# Antibody mutations against a MoaD/ThiS family protein

The target was a MoaD/ThiS family protein from Bacteroidota.

Target sequence: MKIHVLTFGVINEIISDNNFEVESACTVLQLRNYLNTHHTALMELPYLIAVNNAIAPEQLILDAEDEIALLPPFSGG

Starting Fv, numbered sequentially along each chain: VH: EVQLVQSGAEVKEPGSSVKVSCKASGGSLSRYAYSWVRQAPGQGLEWMGVIILIAGMTNYAQKFQGRVTITADESTTTVYMELSSLRSDDTALYYCARLNFNKSSSYTEDERKNPWGQGTLVTVSS VL: AIRMTQSPSSLSASVGDRVTITCRASQSVYSVLNWYQQKPGKAPKVLIYGASKLESGVPSRFSGSGSGTDFTLTISRLQPEDFATYYCQQNVDYQGSFGGGTKVEIK

Predicted complex (target, then binder):
Amino acid sequence: MKIHVLTFGVINEIISDNNFEVESACTVLQLRNYLNTHHTALMELPYLIAVNNAIAPEQLILDAEDEIALLPPFSGG
Amino acid sequence: EVQLVQSGAEVKEPGSSVKVSCKASGGSLSRYAYSWVRQAPGQGLEWMGVIILIAGMTNYAQKFQGRVTITADESTTTVYMELSSLRSDDTALYYCARLNFNKSSSYTEDERKNPWGQGTLVTVSS
Amino acid sequence: AIRMTQSPSSLSASVGDRVTITCRASQSVYSVLNWYQQKPGKAPKVLIYGASKLESGVPSRFSGSGSGTDFTLTISRLQPEDFATYYCQQNVDYQGSFGGGTKVEIK
């Protein structure tokens, strides 16, 4: 299954290829583990994974049509 | 200098809605996020929600889910917060605040700032 | 939601005192923790971001420390203008919850 992730802020400096091949029925947790393993700078960054414009629970199963975003911490209130 | 200028004080009846505006004076909204925070008289700060314009999403505190809507109008560089089904314990000073993703060397000093609006008093008559 | 427990709720201090305020999160917020000062009738003002980073223009007598769940704001030599209410805020989950506040009063 091919997926595309949107990246923001400092994550743009960590991830240069935003297209990934993952298992069908990949969970958000499995995607996070994959990303952290392939881009170890992400392990130090408490980013969130959003799916279809909502912050996603880790057990959510991804679909190839899903809009996926990696959200780094904000500064400000 | 970036500033957030909010609409004036309002007095509302219970059961009605209020829509507070927050105008940004620093160019486009689309690179930022904007949060709304309220403070009841004599109480602490209470986070209500955020609109994340750069990512095209909103996120609301569970307490306000279903009653709060945060929107933006890029053409007027204005963010709005609407709170419905007002009750007396919604009487508070309502603030907007600007957030950005991590500091980058390509951002100017003003673009890295996280200003707050001056606050808008909403009084719900009892 | 991540609960932020701030202590003490108030304290009395004299000019020149060292003041310590603590904030505890119900789960790790890493270092995604801000400290604010608020004076009556004014919007909150950021002092510290990223748990320990001093905001531009904030006096160096303010410092922040901690990571994970336990955080501290320290004022090394309290000045007359520092009598205010202080808040911590986390935003690791995009639900920027605040602590209950600490009012610092003149003794």

All structures and outcomes came from computational prediction rather than measurement.

## The hydrophobic face and the C-terminal tail

The first candidate changed heavy methionine 57 to valine, light tyrosine 30 to phenylalanine and light tyrosine 94 to leucine. The predicted effect on binding was positive. Heavy Val57 touched only target Asn53, and light Phe30 stayed against target Pro46. Light Leu94 gave up a hydrogen bond to target Pro72 but still covered Leu48, Ile55 and Phe74, suggesting that nonpolar packing sufficed there. This became the working design.

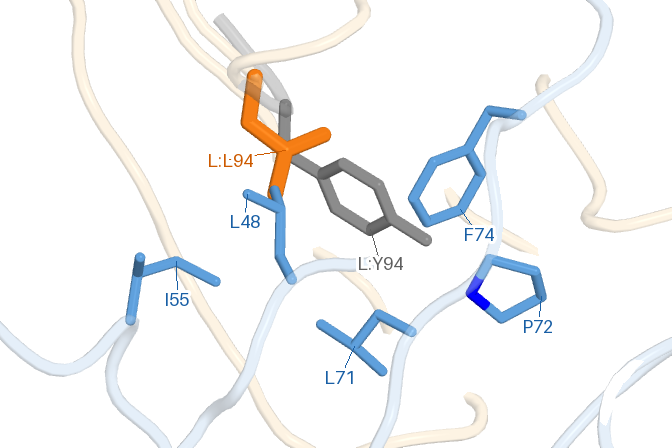
Light tyrosine 94 to leucine near target Leu48, Ile55 and Phe74, with the old side chain gray, the new one orange and target residues blue. In every panel, a dashed line is a polar contact in that particular model; the text follows the consensus of the predictions, so the two can differ.

Next came heavy isoleucine 52 to leucine, heavy isoleucine 54 to leucine and light valine 92 to leucine. Calculations indicated that these strongly disfavored complex formation. Heavy Leu52 traded target Phe74 for Leu71, while the other two kept their partners, target Phe8 and Pro46. Side-chain shape may have mattered as much as hydrophobicity.

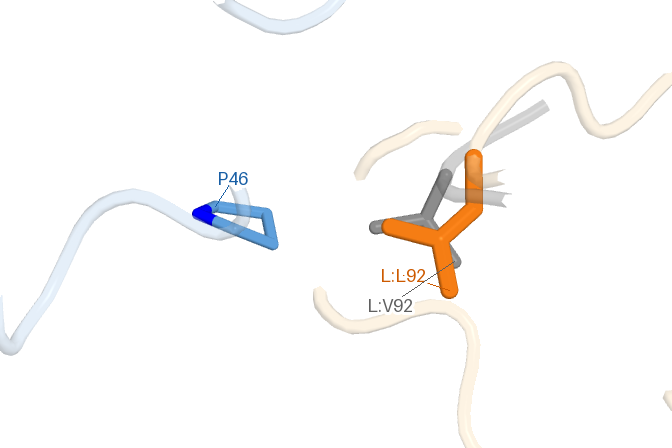
Light valine 92 to leucine beside target Pro46.

For heavy asparagine 102 to glutamine with heavy asparagine 114 to arginine, both in CDR-H3, the takeaway was better predicted binding. Heavy 102, previously a marginal contact, formed backbone-to-backbone hydrogen bonds with target Val10 and Pro73. Heavy Arg114 lost its hold on target Gly76 but bonded to both the backbone and side chain of Ser75. Longer polar side chains apparently suited this region, and both joined the working design.

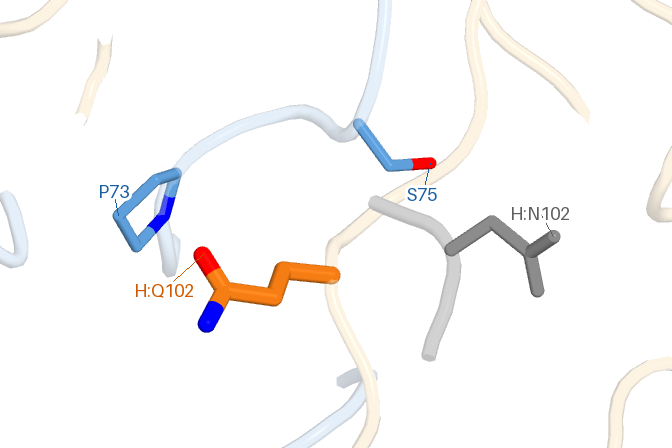
Heavy asparagine 102 to glutamine near target Pro73 and Ser75.

## CDR-H2 and the area around target Phe74

With heavy glycine 56 to asparagine and light asparagine 91 to threonine, predicted binding went down. Heavy 56 kept its backbone hydrogen bond to target Asn53 and added packing there, while light 91 still only grazed target Phe74. A hydrogen bond from heavy Asn100 to target Ser75 disappeared, but the cause of the decline was unclear.

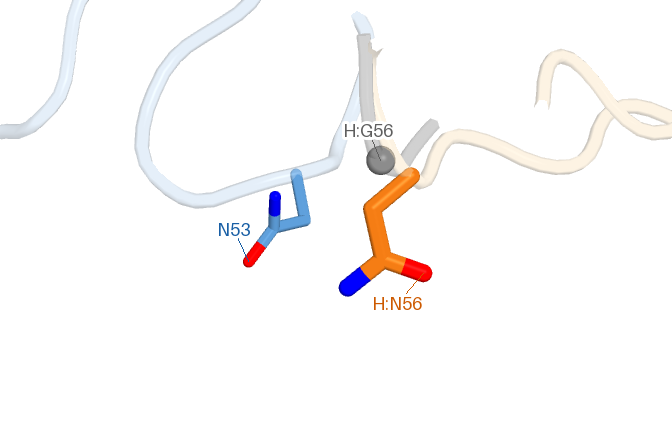
Heavy glycine 56 to asparagine beside target Asn53.

Heavy serine 35 to asparagine with heavy valine 57 to glutamine fell far short of the working design in the model. Heavy 35 still bonded to target Gly77. Heavy Gln57, however, left target Asn53 and Leu71 for Ile55, and heavy Ala55 came off target Phe8. The polar replacement may have displaced CDR-H2.

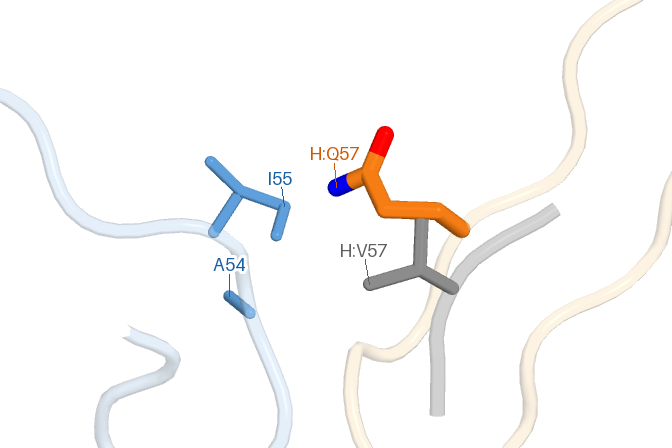
Heavy valine 57 to glutamine near target Ala54 and Ile55, with the old binder overlaid on the new pose.

The candidate with heavy isoleucine 52 to glycine and heavy phenylalanine 101 to tryptophan was expected to bind much more weakly. Glycine removed the packing against target Phe74, probably leaving a gap. Heavy Trp101 kept target Phe8, Pro72 and Phe74 but lost Leu71, so the bigger ring added no coverage.

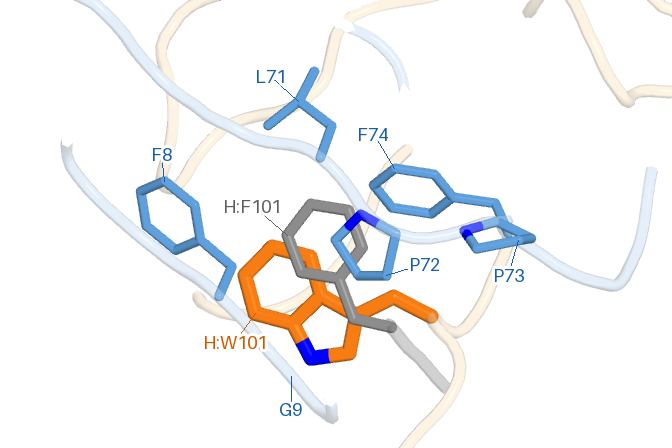
Heavy phenylalanine 101 to tryptophan among target Phe8, Leu71, Pro72 and Phe74.

Heavy leucine 99 to valine with light phenylalanine 30 to arginine had a neutral predicted effect. The shorter heavy Val99 lost target Gly76 but held Phe74 and Gly77. Light Arg30 stayed on target Pro46 and added a hydrogen bond to the Met43 backbone. Gains and losses may have cancelled, and the working design stood.

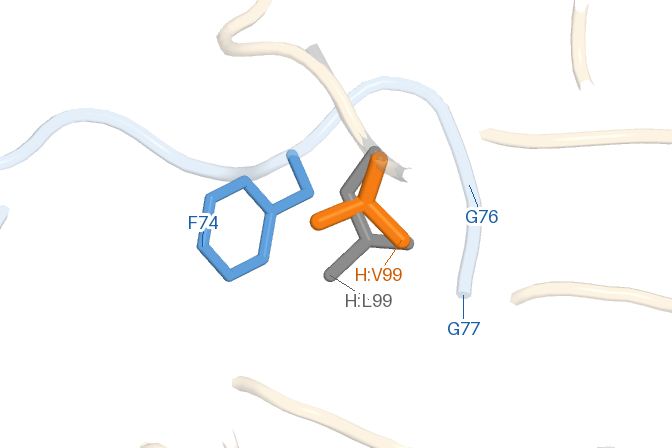
Heavy leucine 99 to valine near target Phe74, Gly76 and Gly77.

## CDR-H3 and the loop edges

Calculations put heavy lysine 103 to arginine with light glutamine 89 to methionine about level with the working design. Heavy 103 went from packing on target Gly9 to brushing Val10, and light 89 had little contact with the tail either way. Neither position seemed to contribute much in this design.

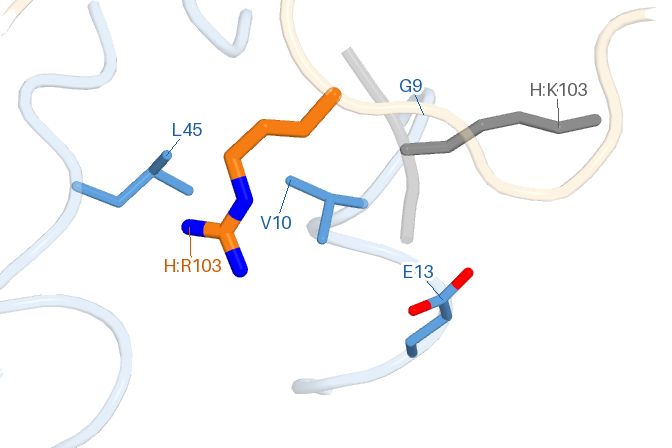
Heavy lysine 103 to arginine near target Gly9, Val10 and Glu13.

After heavy asparagine 59 to threonine and light phenylalanine 30 to tryptophan, predicted binding held steady. Heavy 59 lost a faint contact with target Ile55. Light Trp30 spread from target Pro46 onto Glu44 and Leu45, but the wider footprint brought the pair no advantage, and neither was kept.

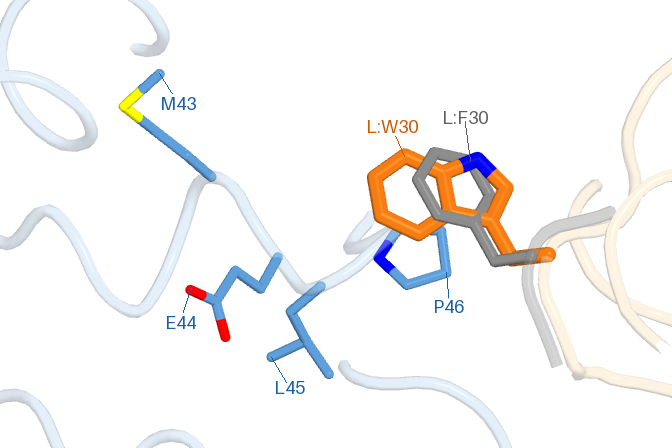
Light phenylalanine 30 to tryptophan beside target Glu44, Leu45 and Pro46.

With heavy valine 57 to glutamine and light glycine 96 to tryptophan, modelled binding dropped sharply. Light Trp96 reached target Phe74, where glycine had made no stable contact. Heavy Gln57 again moved to target Ile55, and CDR-H2 lost the contact of Ala55 with target Phe8 and the bond from Gly56 to target Asn53.

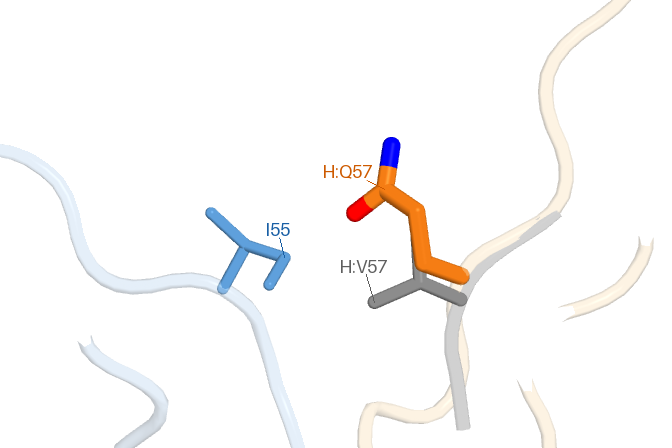
Heavy valine 57 to glutamine beside target Ile55, with the old binder overlaid on the new pose.

Heavy serine 105 to tryptophan with light phenylalanine 30 to leucine underperformed the working design in the prediction. Heavy Ser105 had hydrogen-bonded to target Glu13, whereas tryptophan only packed against it, plausibly a poor trade beside a carboxylate. Light Leu30 still met target Pro46.

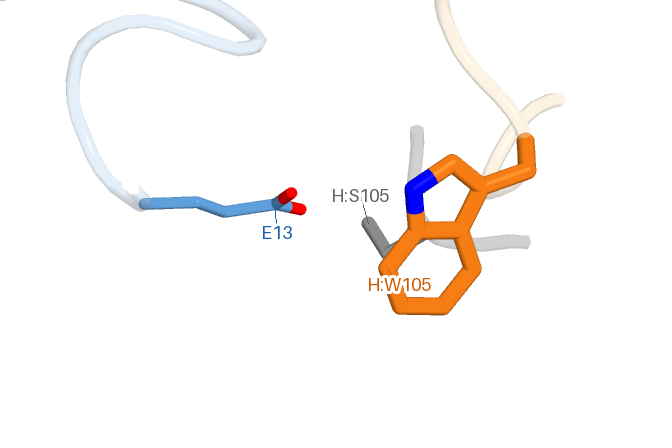
Heavy serine 105 to tryptophan beside target Glu13.

Combining heavy glycine 56 to asparagine with heavy lysine 103 to serine gave stronger predicted binding. Heavy Asn56 preserved the backbone bond to target Asn53. Heavy Ser103 gave up target Gly9, which heavy Phe101 picked up, while heavy Ala97 and Leu99 gained packing on target Gly77 and Ser75. The smaller residue may have let CDR-H3 settle, although Asn56 had also appeared in a weaker candidate and neither mutation was tested alone. Both entered the working design.

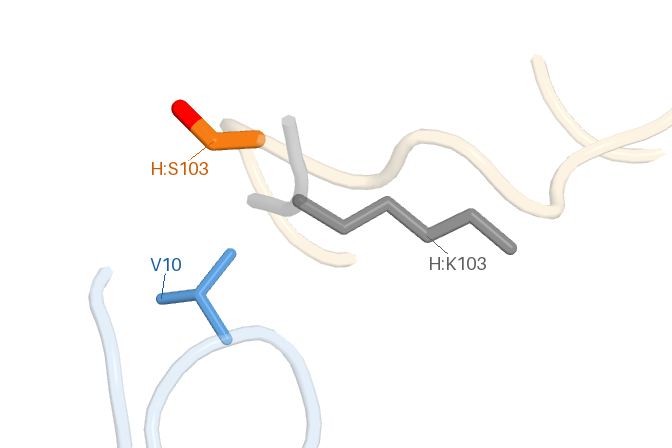
Heavy lysine 103 to serine near target Val10, with the old binder overlaid on the new pose.

## The tail pocket and its surrounding loops

The computed effect of heavy arginine 114 to glycine with light asparagine 91 to arginine was strongly negative. Heavy 114 lost its hydrogen bond to target Ser75 and most of its packing, and heavy Trp47 lost its bond to target Gly77. Light Arg91 bonded to the target Gly76 backbone, apparently without making up the difference.

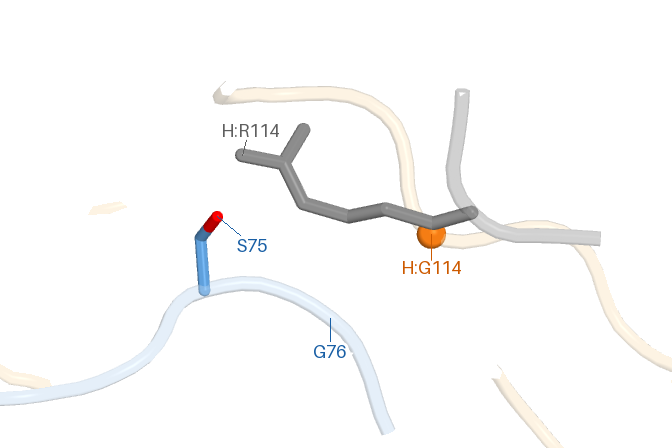
Heavy arginine 114 to glycine near target Ser75 and Gly76.

Heavy arginine 114 to asparagine, light phenylalanine 30 to arginine and light glutamine 89 to threonine were calculated to disfavor the complex heavily. Heavy Asn114 kept only packing on target Gly76. Light Gln89 had been bonding to target Gly77 in this working design, but threonine made no lasting contact, and heavy Ser35 and Trp47 lost their Gly77 bonds too. Light Arg30 behaved as in its earlier, neutral candidate, so the loosened tail was the likelier cause.

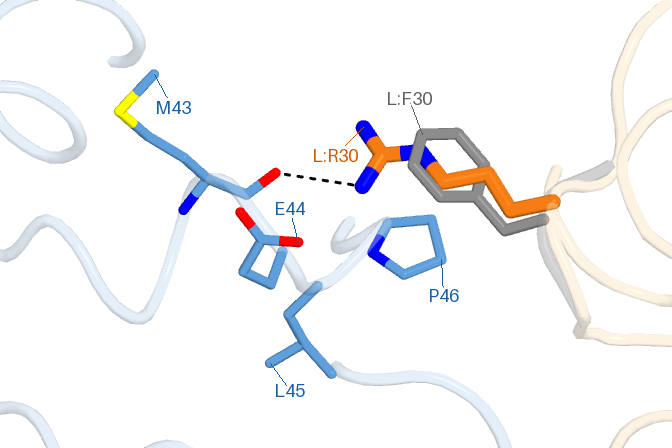
Light phenylalanine 30 to arginine near target Met43 and Pro46.

For heavy asparagine 56 to serine, heavy serine 105 to glycine and light phenylalanine 30 to methionine, predicted binding deteriorated. Heavy 56 still bonded to target Asn53, heavy 105 still grazed target Glu13, and light 30 still packed against target Pro46. These contacts explained little, though heavy Ala97 and Leu99 lost some packing on the tail.

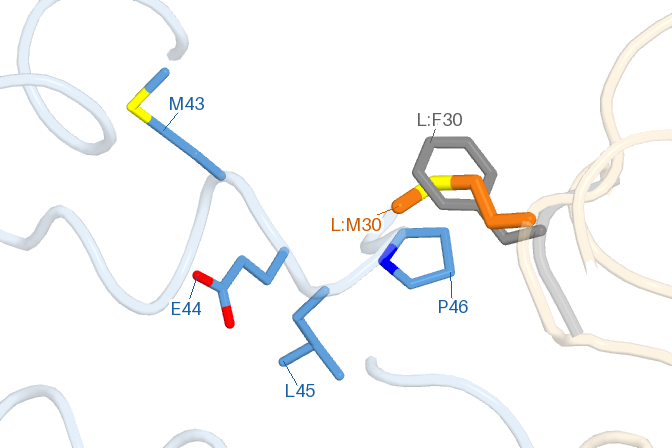
Light phenylalanine 30 to methionine near target Met43 and Pro46.

With heavy valine 57 to glutamine, heavy asparagine 100 to glycine and light phenylalanine 30 to tyrosine, expected binding fell steeply. Heavy Gly100 kept the backbone bond to target Ser75, and light Tyr30 kept target Pro46. Heavy Gln57 touched only target Ile55, while its neighbors lost target Phe8 and Asn53 contacts. Every candidate containing Gln57 had fared much worse, which implicated it without isolating it.

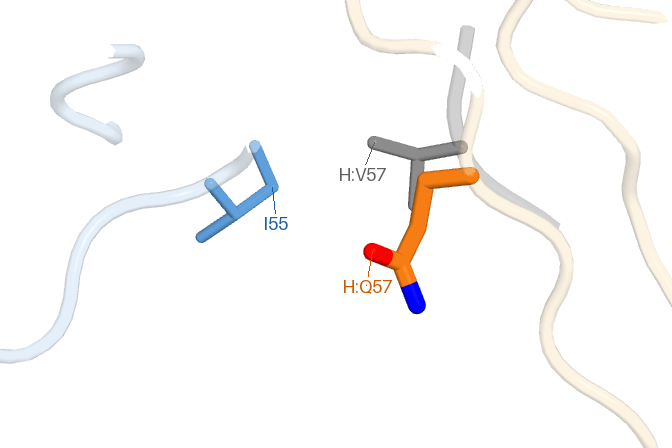
Heavy valine 57 to glutamine beside target Ile55, with the old binder overlaid on the new pose.

## The complete interface

The best design carried heavy Asn56, Val57, Gln102, Ser103 and Arg114, with light Phe30 and Leu94. It was predicted to bind far better than the start, with a confidently modelled interface.

Final sequence: VH: EVQLVQSGAEVKEPGSSVKVSCKASGGSLSRYAYSWVRQAPGQGLEWMGVIILIANVTNYAQKFQGRVTITADESTTTVYMELSSLRSDDTALYYCARLNFQSSSSYTEDERKRPWGQGTLVTVSS VL: AIRMTQSPSSLSASVGDRVTITCRASQSVFSVLNWYQQKPGKAPKVLIYGASKLESGVPSRFSGSGSGTDFTLTISRLQPEDFATYYCQQNVDLQGSFGGGTKVEIK

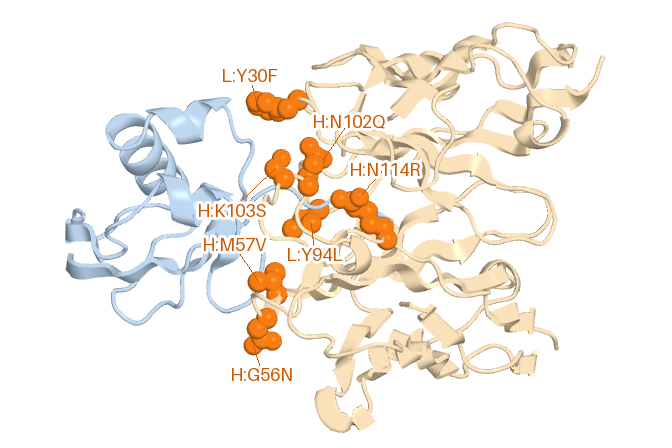
The final complex, with the target pale blue, the binder pale orange and side chains differing from the start as orange spheres.

The predictions favored a polar pocket around the target's Ser75–Gly76–Gly77 tail. Heavy Ser35 and Trp47 and light Asn34, Tyr36 and Gln89 hydrogen-bonded to the backbone of the two glycines, while heavy Asn100, Gln102 and Arg114 held Ser75.

Beside that pocket, they favored well-fitted nonpolar side chains: heavy Ile52, Leu99 and Phe101 on target Phe74, heavy Ile54 and Ala55 on target Phe8, compact heavy Val57 by target Asn53 and Ile55, and light Leu94 on target Leu48 and Ile55. Light 30, against target Pro46, appeared more tolerant, as did heavy 103.

They argued against glutamine at heavy 57, replacing heavy Ile52, shortening heavy Arg114, and adding bulk merely to gain contact, although each of these was seen only alongside other mutations.